The surface that the binder covered was a largely helical patch on D-alanine--poly(phosphoribitol) ligase subunit 2 from Actinomycetes, with greasy side chains lying among charged ones. Every structure and binding effect here was computed, from a prediction model's judgment of the interface, and none was measured.

The target sequence was: MTTSSNRPAPESTGDPGTVQTDLLRFLEKRTGRVWATDADVFGTGGLSSLFAMELVVHLERTYGISVRGADLRMENFRTVLQMAALVERLRPPASGGPGA

The starting binder, with 80 residues, was: SSKEERRRAVESMRKFYRFLKKKGLIASDDSIIAIAFRELKERIENGEKDVEYWRRFRKTLAERYGIDEEELEREEKKKR

The two are predicted to dock like this:
């Protein structure tokens, strides 16, 4: 938990730490390995780019987002940090709740 | 045979990839879809992956984008 210094402004609406934790758990279950949030999961991490499409489906299903077009760049899926940032960018804003 | 299955799978991959490009679903060569297609096609041609991986990958994409086989066939014929 002391590694939050990687994000100079982690206090945005939504909860990117939860997305990161979810993704780390997902990757550990699928690979049997523990991953750092900044580890390259495909290059030095050794996962096939075929697995990347499974990550896309997982993100879409879990967070109710749609990843399309230019957002399907490999770079957006290379690390847990990058995937979490993608999710936050594509998520509907939650700050405009009704009755507030 | 397995060679025949691999050849048919590669042809199916080529058709599906072309359809995705026509629909604007592959924006560039660094798209995760484009990279996965190239990797899977090469591995199937070399006998390194089962044709079943292509079937699962295609099913995933088709479900994700709402594509059915009849639509894909119709789009291919319009290209004559």
């Amino acid at each position: 938990m002391t590694t939050s210094s990687n994000r100079p402004a982690p206090e945005s609406t939504g909860d990117p730490g939860t997305v990161q934790t979810d993704l780390l758990r997902f990757l550990e279950k699928r690979t049997g390995r523990v991953w750092a949030t900044d580890a390259d999961v495909f290059g030095t991490g050794g996962l096939s780019s075929l697995f990347a499409m499974e990550l896309v489906v997982h993100l879409e299903r879990t967070y109710g987002i749609s990843v399309r077009g230019a957002d399907l760049r490999m770079e957006n899926f290379r690390t847990v940090l990058q995937m979490a940032a993608l999710v936050e960018r594509l998520r509907p804003p939650a700050s405009g709740g009704p009755g507030a | 045979s397995s060679k025949e299955e691999r050849r048919r799978a590669v042809e199916s991959m080529r058709k599906f990839y072309r359809f995705l490009k026509k629909k604007g679903l592959i924006a560039s060569d660094d798209s995760i879809i484009a990279i996965a297609f190239r990797e899977l096609k090469e591995r199937i041609e070399n006998g390194e992956k089962d044709v079943e991986y292509w079937r699962r990958f295609r099913k995933t994409l088709a479900e994700r984008y709402g594509i059915d086989e009849e639509e894909l066939e119709r789009e291919e014929k319009k290209k004559r």

At the outset, the binder's second helix set I32 among the target's A52, V56, L72, M74 and F77, while its third helix leaned on the target's M53. Binder D30 and R64 formed salt bridges with target R73 and E60, respectively.

With the first candidate, A27V/S31Q/R64Q, the complex was predicted to form far less readily. The binder's loop residue A27 had rested on the target's G69 and A70, and S31 had only grazed the surface. In the third helix, glutamine removed the charge that had paired with target E60, a plausible cost, but no reliable pose emerged to confirm it.

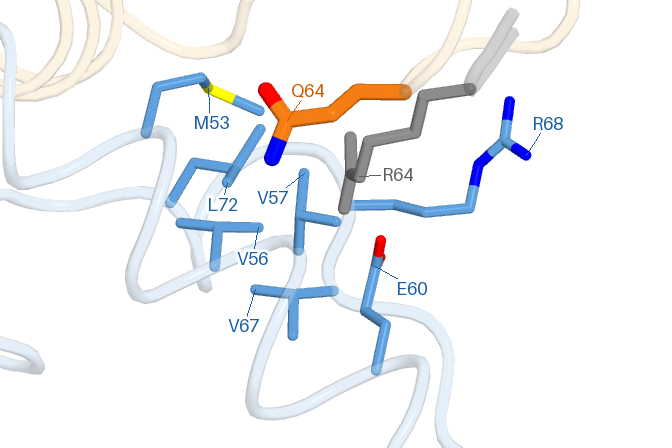
R64Q overlaid on the earlier pose near target M53, V56, E60 and V67, with the old side chain gray, the new one orange and target residues blue. The close-ups each come from a single predicted structure, whose polar contacts are dashed; only those that persist from model to model count as bonds in the text.

Next came I33A/L40F/L61I, and predicted binding fell sharply. In the binder's second helix, I33 had covered target L72 and L40 had covered target L50; in the third, L61 had met target M53. Shrinking, enlarging and reshaping these greasy contacts at once may have spoiled the fit, though the model could not place this candidate with confidence.

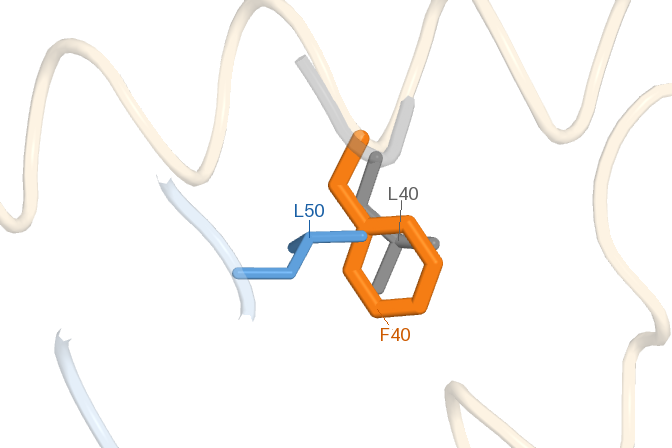
L40F overlaid on the earlier pose beside target L50.

In the I32W/R64N variant, the binder's modelled hold was weaker. Tryptophan was probably too bulky for the hydrophobic pocket that isoleucine had filled, and asparagine could not keep the salt bridge to target E60. The pose was uncertain, so both explanations remained inferences.

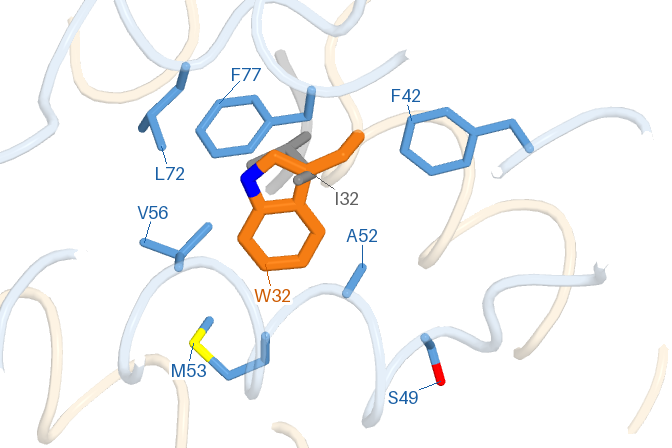
I32W among target F42, A52, V56, L72 and F77.

After A27V/R64K, the complex was expected to form more readily. The binder's valine kept contact with target G69, though not A70. Its lysine preserved the bridge to target E60, lay against M53 and hydrogen-bonded to the backbone of V67, while binder I32 reached target F42. Keeping a positive charge with a slimmer tip may have helped, and this pair became the running best.

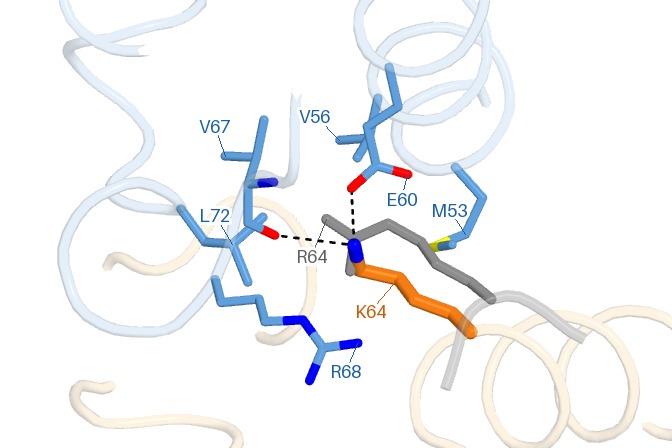
R64K near target M53, E60 and V67.

For I33V/F57L/T60N, predicted binding went down. The smaller side chains at binder positions 33 and 57 retained their target partners, but asparagine at 60, in the third helix, left target M53 and merely brushed R61. Thinner hydrophobic cover over that methionine was a possible cause.

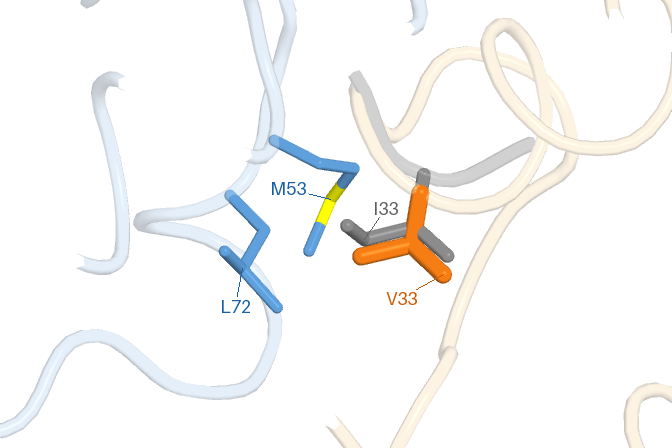
I33V beside target M53 and L72.

The I32N/I35V/K64M candidate had a much weaker computed grip. It put a polar amide where binder I32 had filled the pocket, shortened the second-helix residue lying on target M74, and removed the charge facing target E60. Any of these could have mattered, and no trustworthy pose was available to separate them.

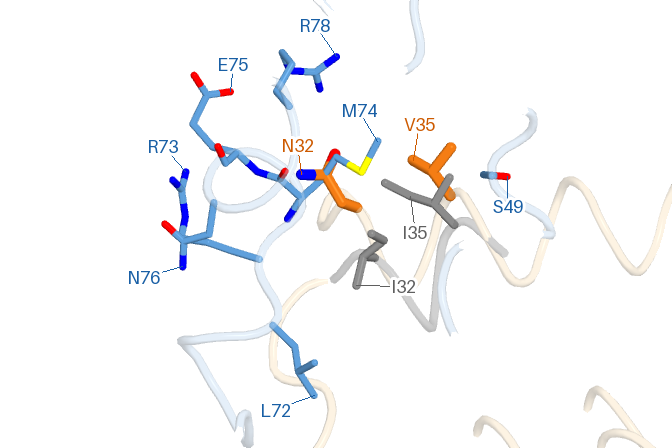
I32N and I35V overlaid on the earlier pose near target S49, L72, R73 and M74.

With V27Q/S31L/R43M, the complex was predicted to assemble less readily. Neither new loop residue engaged the target, so the contact with its G69 vanished, and methionine in the second helix only skimmed its L50. Binder D30 also lost its backbone hydrogen bond to target M74, suggesting that the loop had shifted.

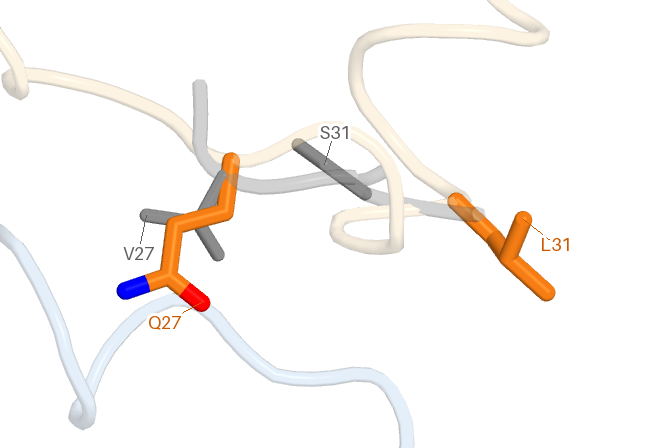
V27Q and S31L, with the old binder overlaid on the new pose and no target residue near enough to draw.

As for V27A/L40M, modelled binding dropped. The binder's alanine touched target A70 instead of G69, while methionine met target L50 just as leucine had. These small differences did little to explain the result.

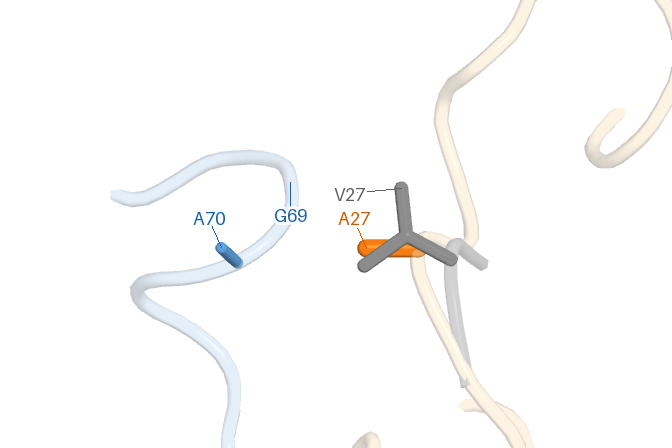
V27A beside target G69 and A70.

In the E4A/D29E/Y65F variant, the predicted hold was stronger. Binder positions 4, in the first helix, and 29, in the loop, made no lasting contact, and the third-helix ring at 65 grazed target L72 with or without its hydroxyl. Binder I32 and K64 both gained contact with target V56, so the benefit may have been indirect. All three swaps joined the running best.

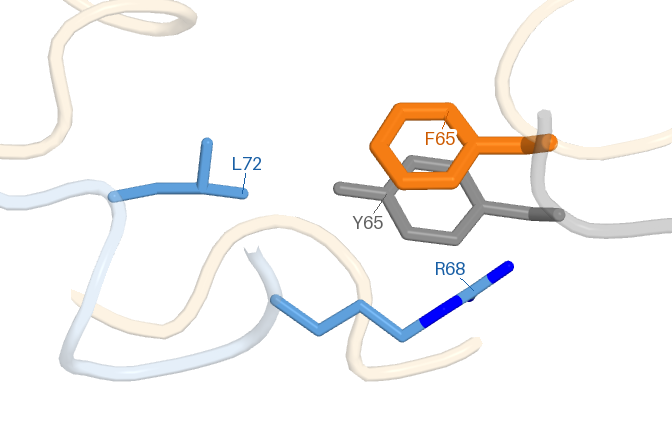
Y65F near target R68 and L72.

Given S31N/A36L/K49A, the complex was expected to form less readily. Leucine in the binder's second helix reached target S49 and M53, while the two loop swaps contributed little contact. However, binder D30 lost its backbone bond to target M74 and binder I32 lost target V56, losses that may have outweighed the new packing.

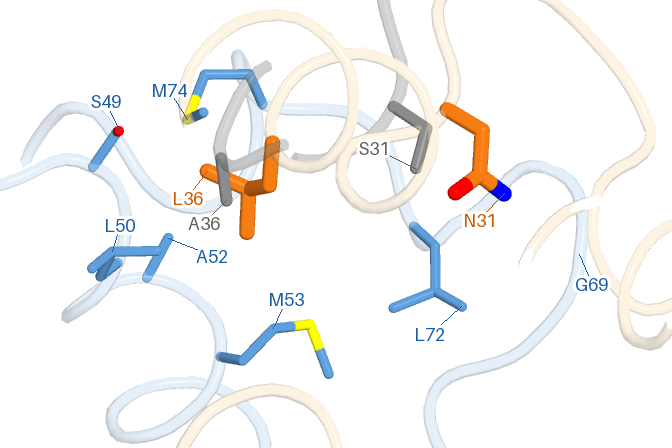
A36L and S31N near target S49, M53, G69 and L72.

On L25H alone, predicted binding went up. Leucine in this binder loop had lightly touched target L72, and histidine brushed R68 as well, while binder K64 traded target M53 for L72. The gain belonged to this swap, although such faint contacts did not reveal why. It was carried into the running best.

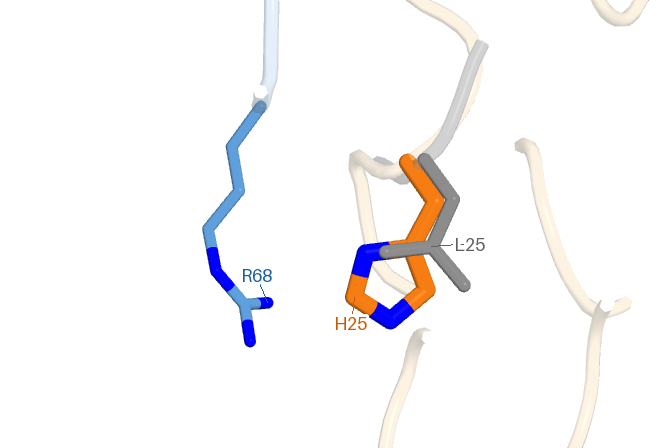
L25H beside target R68.

With only A36L, the binder's computed hold was weaker. Alanine had hardly reached target S49 and L50, whereas leucine pressed on both and on M53. Yet binder I33 lost target M53, and binder E39 lost its hydrogen bonds to target S48 and S49. In this setting, the extra bulk seemed to displace its neighbours.

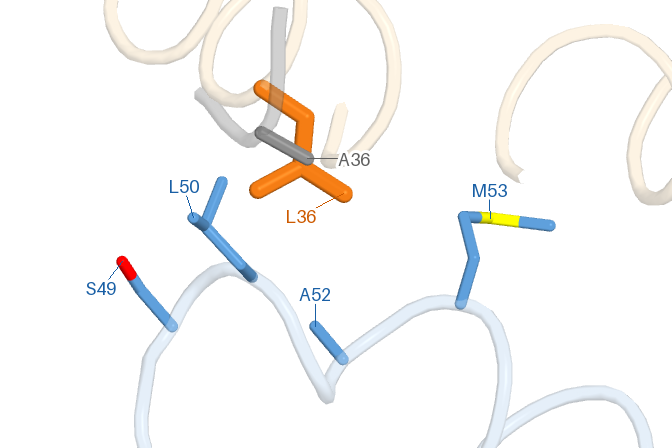
A36L among target S49, L50, A52 and M53.

Following T60V/L61I, the complex was predicted to come together more readily. In the binder's third helix, threonine had only skimmed target V57; valine, similar in shape but nonpolar, settled against target M53, and isoleucine kept leucine's contact there. Binder Y53 gained a hydrogen bond to target S48 as binder E39 lost its own. Better cover of the methionine plausibly helped, and both swaps entered the running best.

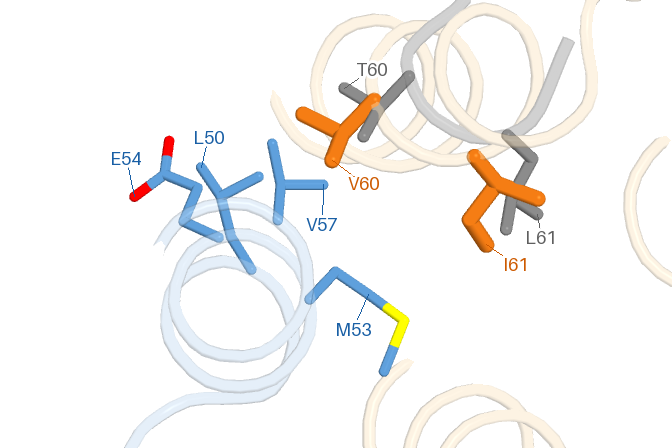
T60V and L61I near target L50, M53, E54 and V57.

For A36L/Y53F, modelled binding fell steeply. The binder's leucine touched more of the target but lost alanine's backbone hydrogen bond to S49. Phenylalanine in the third helix stayed on target L50 but, lacking tyrosine's hydroxyl, gave up the bonds to S48 and the L50 backbone. Binder I32 also left target F42 and V56, so the added contact apparently came at the pocket's expense.

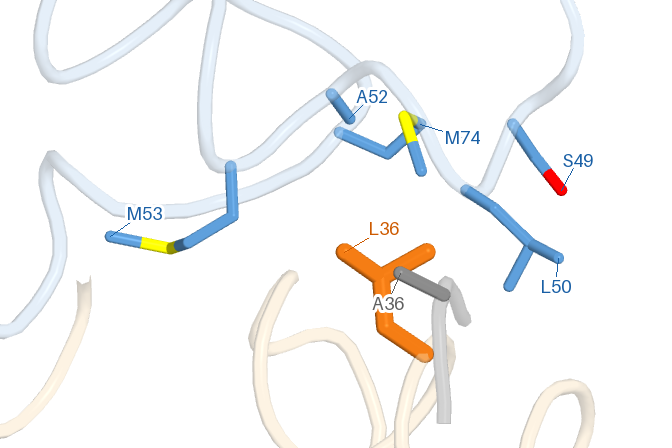
A36L near target S49, L50, A52, M53 and M74.

The E11R/F37I/K49A candidate held less firmly in the prediction. These binder positions, in the first helix, second helix and a loop, had no stable target contact before or after. Still, binder A36 lost its packing against target S49 and binder Y53 its bond to target S48, perhaps through a change in how the helices sat together.

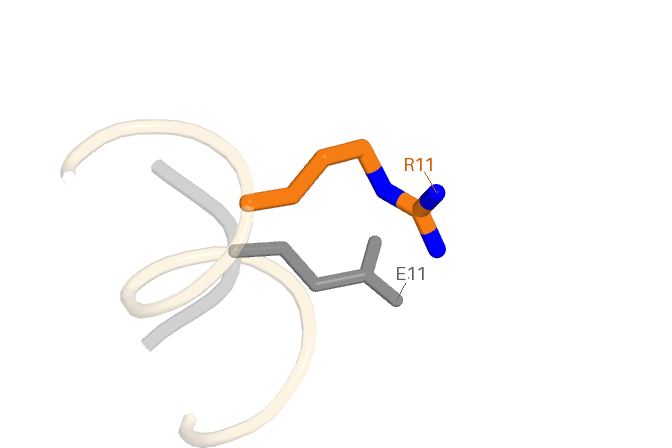
E11R, with no target residue near enough to draw.

With A36L/Y53E/R56K, the complex was expected to form more readily. Here the binder's leucine kept the backbone bond to target S49 while nestling against S49, A52 and M53. Glutamate gave up tyrosine's hydrogen bonds and scarcely reached target L50, which the third-helix lysine covered as arginine had. Removing the ring at binder position 53 may have let the leucine settle, although no variant isolated that effect. This became the running best.

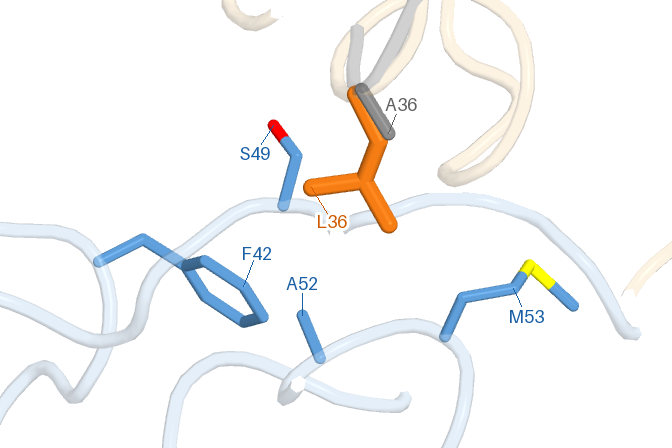
A36L near target F42, S49, A52 and M53.

Turning to K56E/E63L/F65I, predicted binding dropped greatly. Along the binder's third helix, these swaps reversed the charge of the residue lying on target L50, removed the acid paired with target R61, and replaced a ring at the edge of R68 and L72. The lost salt bridge was a reasonable suspect, but the pose was too uncertain to tell.

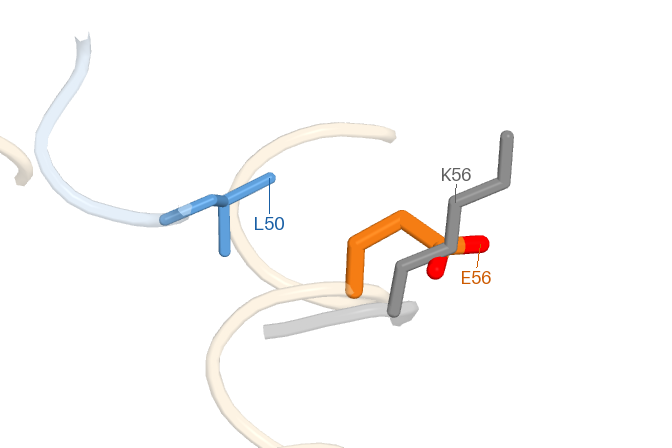
K56E beside target L50.

In the D30K/L40S/F57I variant, the modelled hold was far weaker. The binder's loop kept its backbone bond to target M74, but lysine now faced target R73, turning a salt bridge into likely repulsion. Serine lost a faint contact with target S49, and isoleucine abandoned the S49, L50 and M53 surface that phenylalanine had covered. Both charge and packing probably suffered.

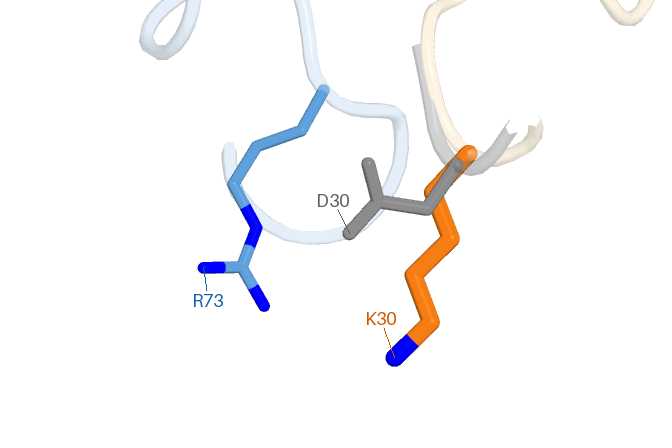
D30K beside target R73.

With E39N/L40M/R80A, the complex was predicted to form about as readily as before. At binder position 39, asparagine grazed target S49 as glutamate had, methionine next door leaned on it more fully, and the binder's last residue stayed clear of the target. These peripheral swaps were not kept.

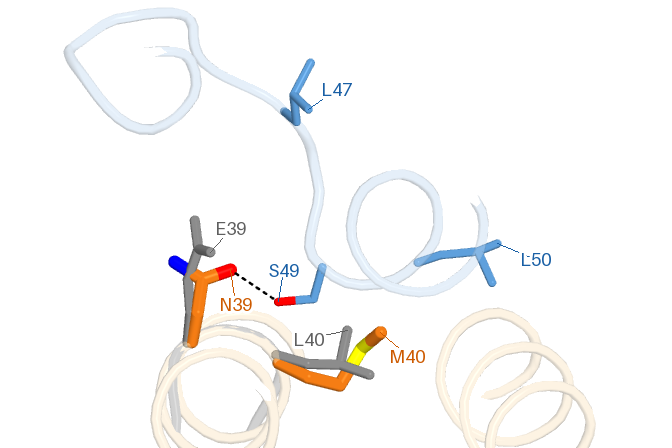
L40M and E39N near target L47, S49 and L50.

The overall best was therefore the candidate that added A36L/Y53E/R56K to the earlier A27V/R64K, E4A/D29E/Y65F, L25H and T60V/L61I. Its interface was confidently modelled, and its predicted binding was far better than that of the start.

Its sequence was: SSKAERRRAVESMRKFYRFLKKKGHIVSEDSIIAILFRELKERIENGEKDVEEWRKFRKVIAEKFGIDEEELEREEKKKR

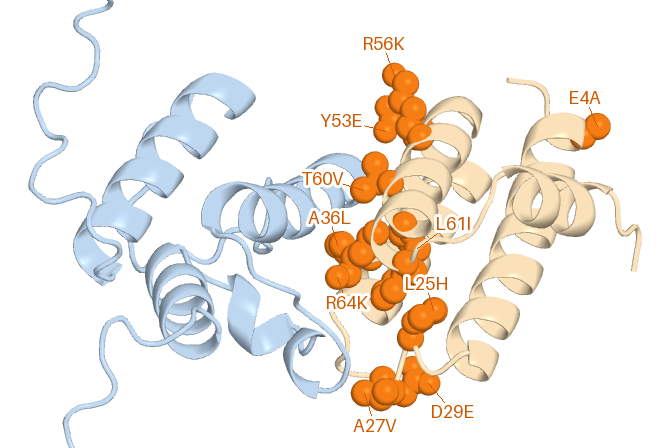
The whole final complex, with the target pale blue, the binder pale orange and side chains that differ from the start as orange spheres.

What the predictions favored on this target was a hydrophobic centre with matched charges around it. Binder I32 filled the pocket of target F42, V56, L72, M74 and F77 and bonded to the L72 backbone, with binder I35 on M74 beside it. Binder I33, L36, F57, V60 and I61 surrounded target M53, while binder K56 covered target L50 and binder V27 rested on target G69. At the rim, the predictions favored acids at binder positions 30 and 63, facing target R73 and R61, and lysine at 64, facing target E60.

They disfavored candidates with a very bulky or polar residue at binder position 32, a smaller one at 33 or 57, or a broken salt bridge, although those swaps always came with others. Leucine at 36 was favored only alongside E53 and K56 in the binder, where it added packing and kept the backbone bond to target S49.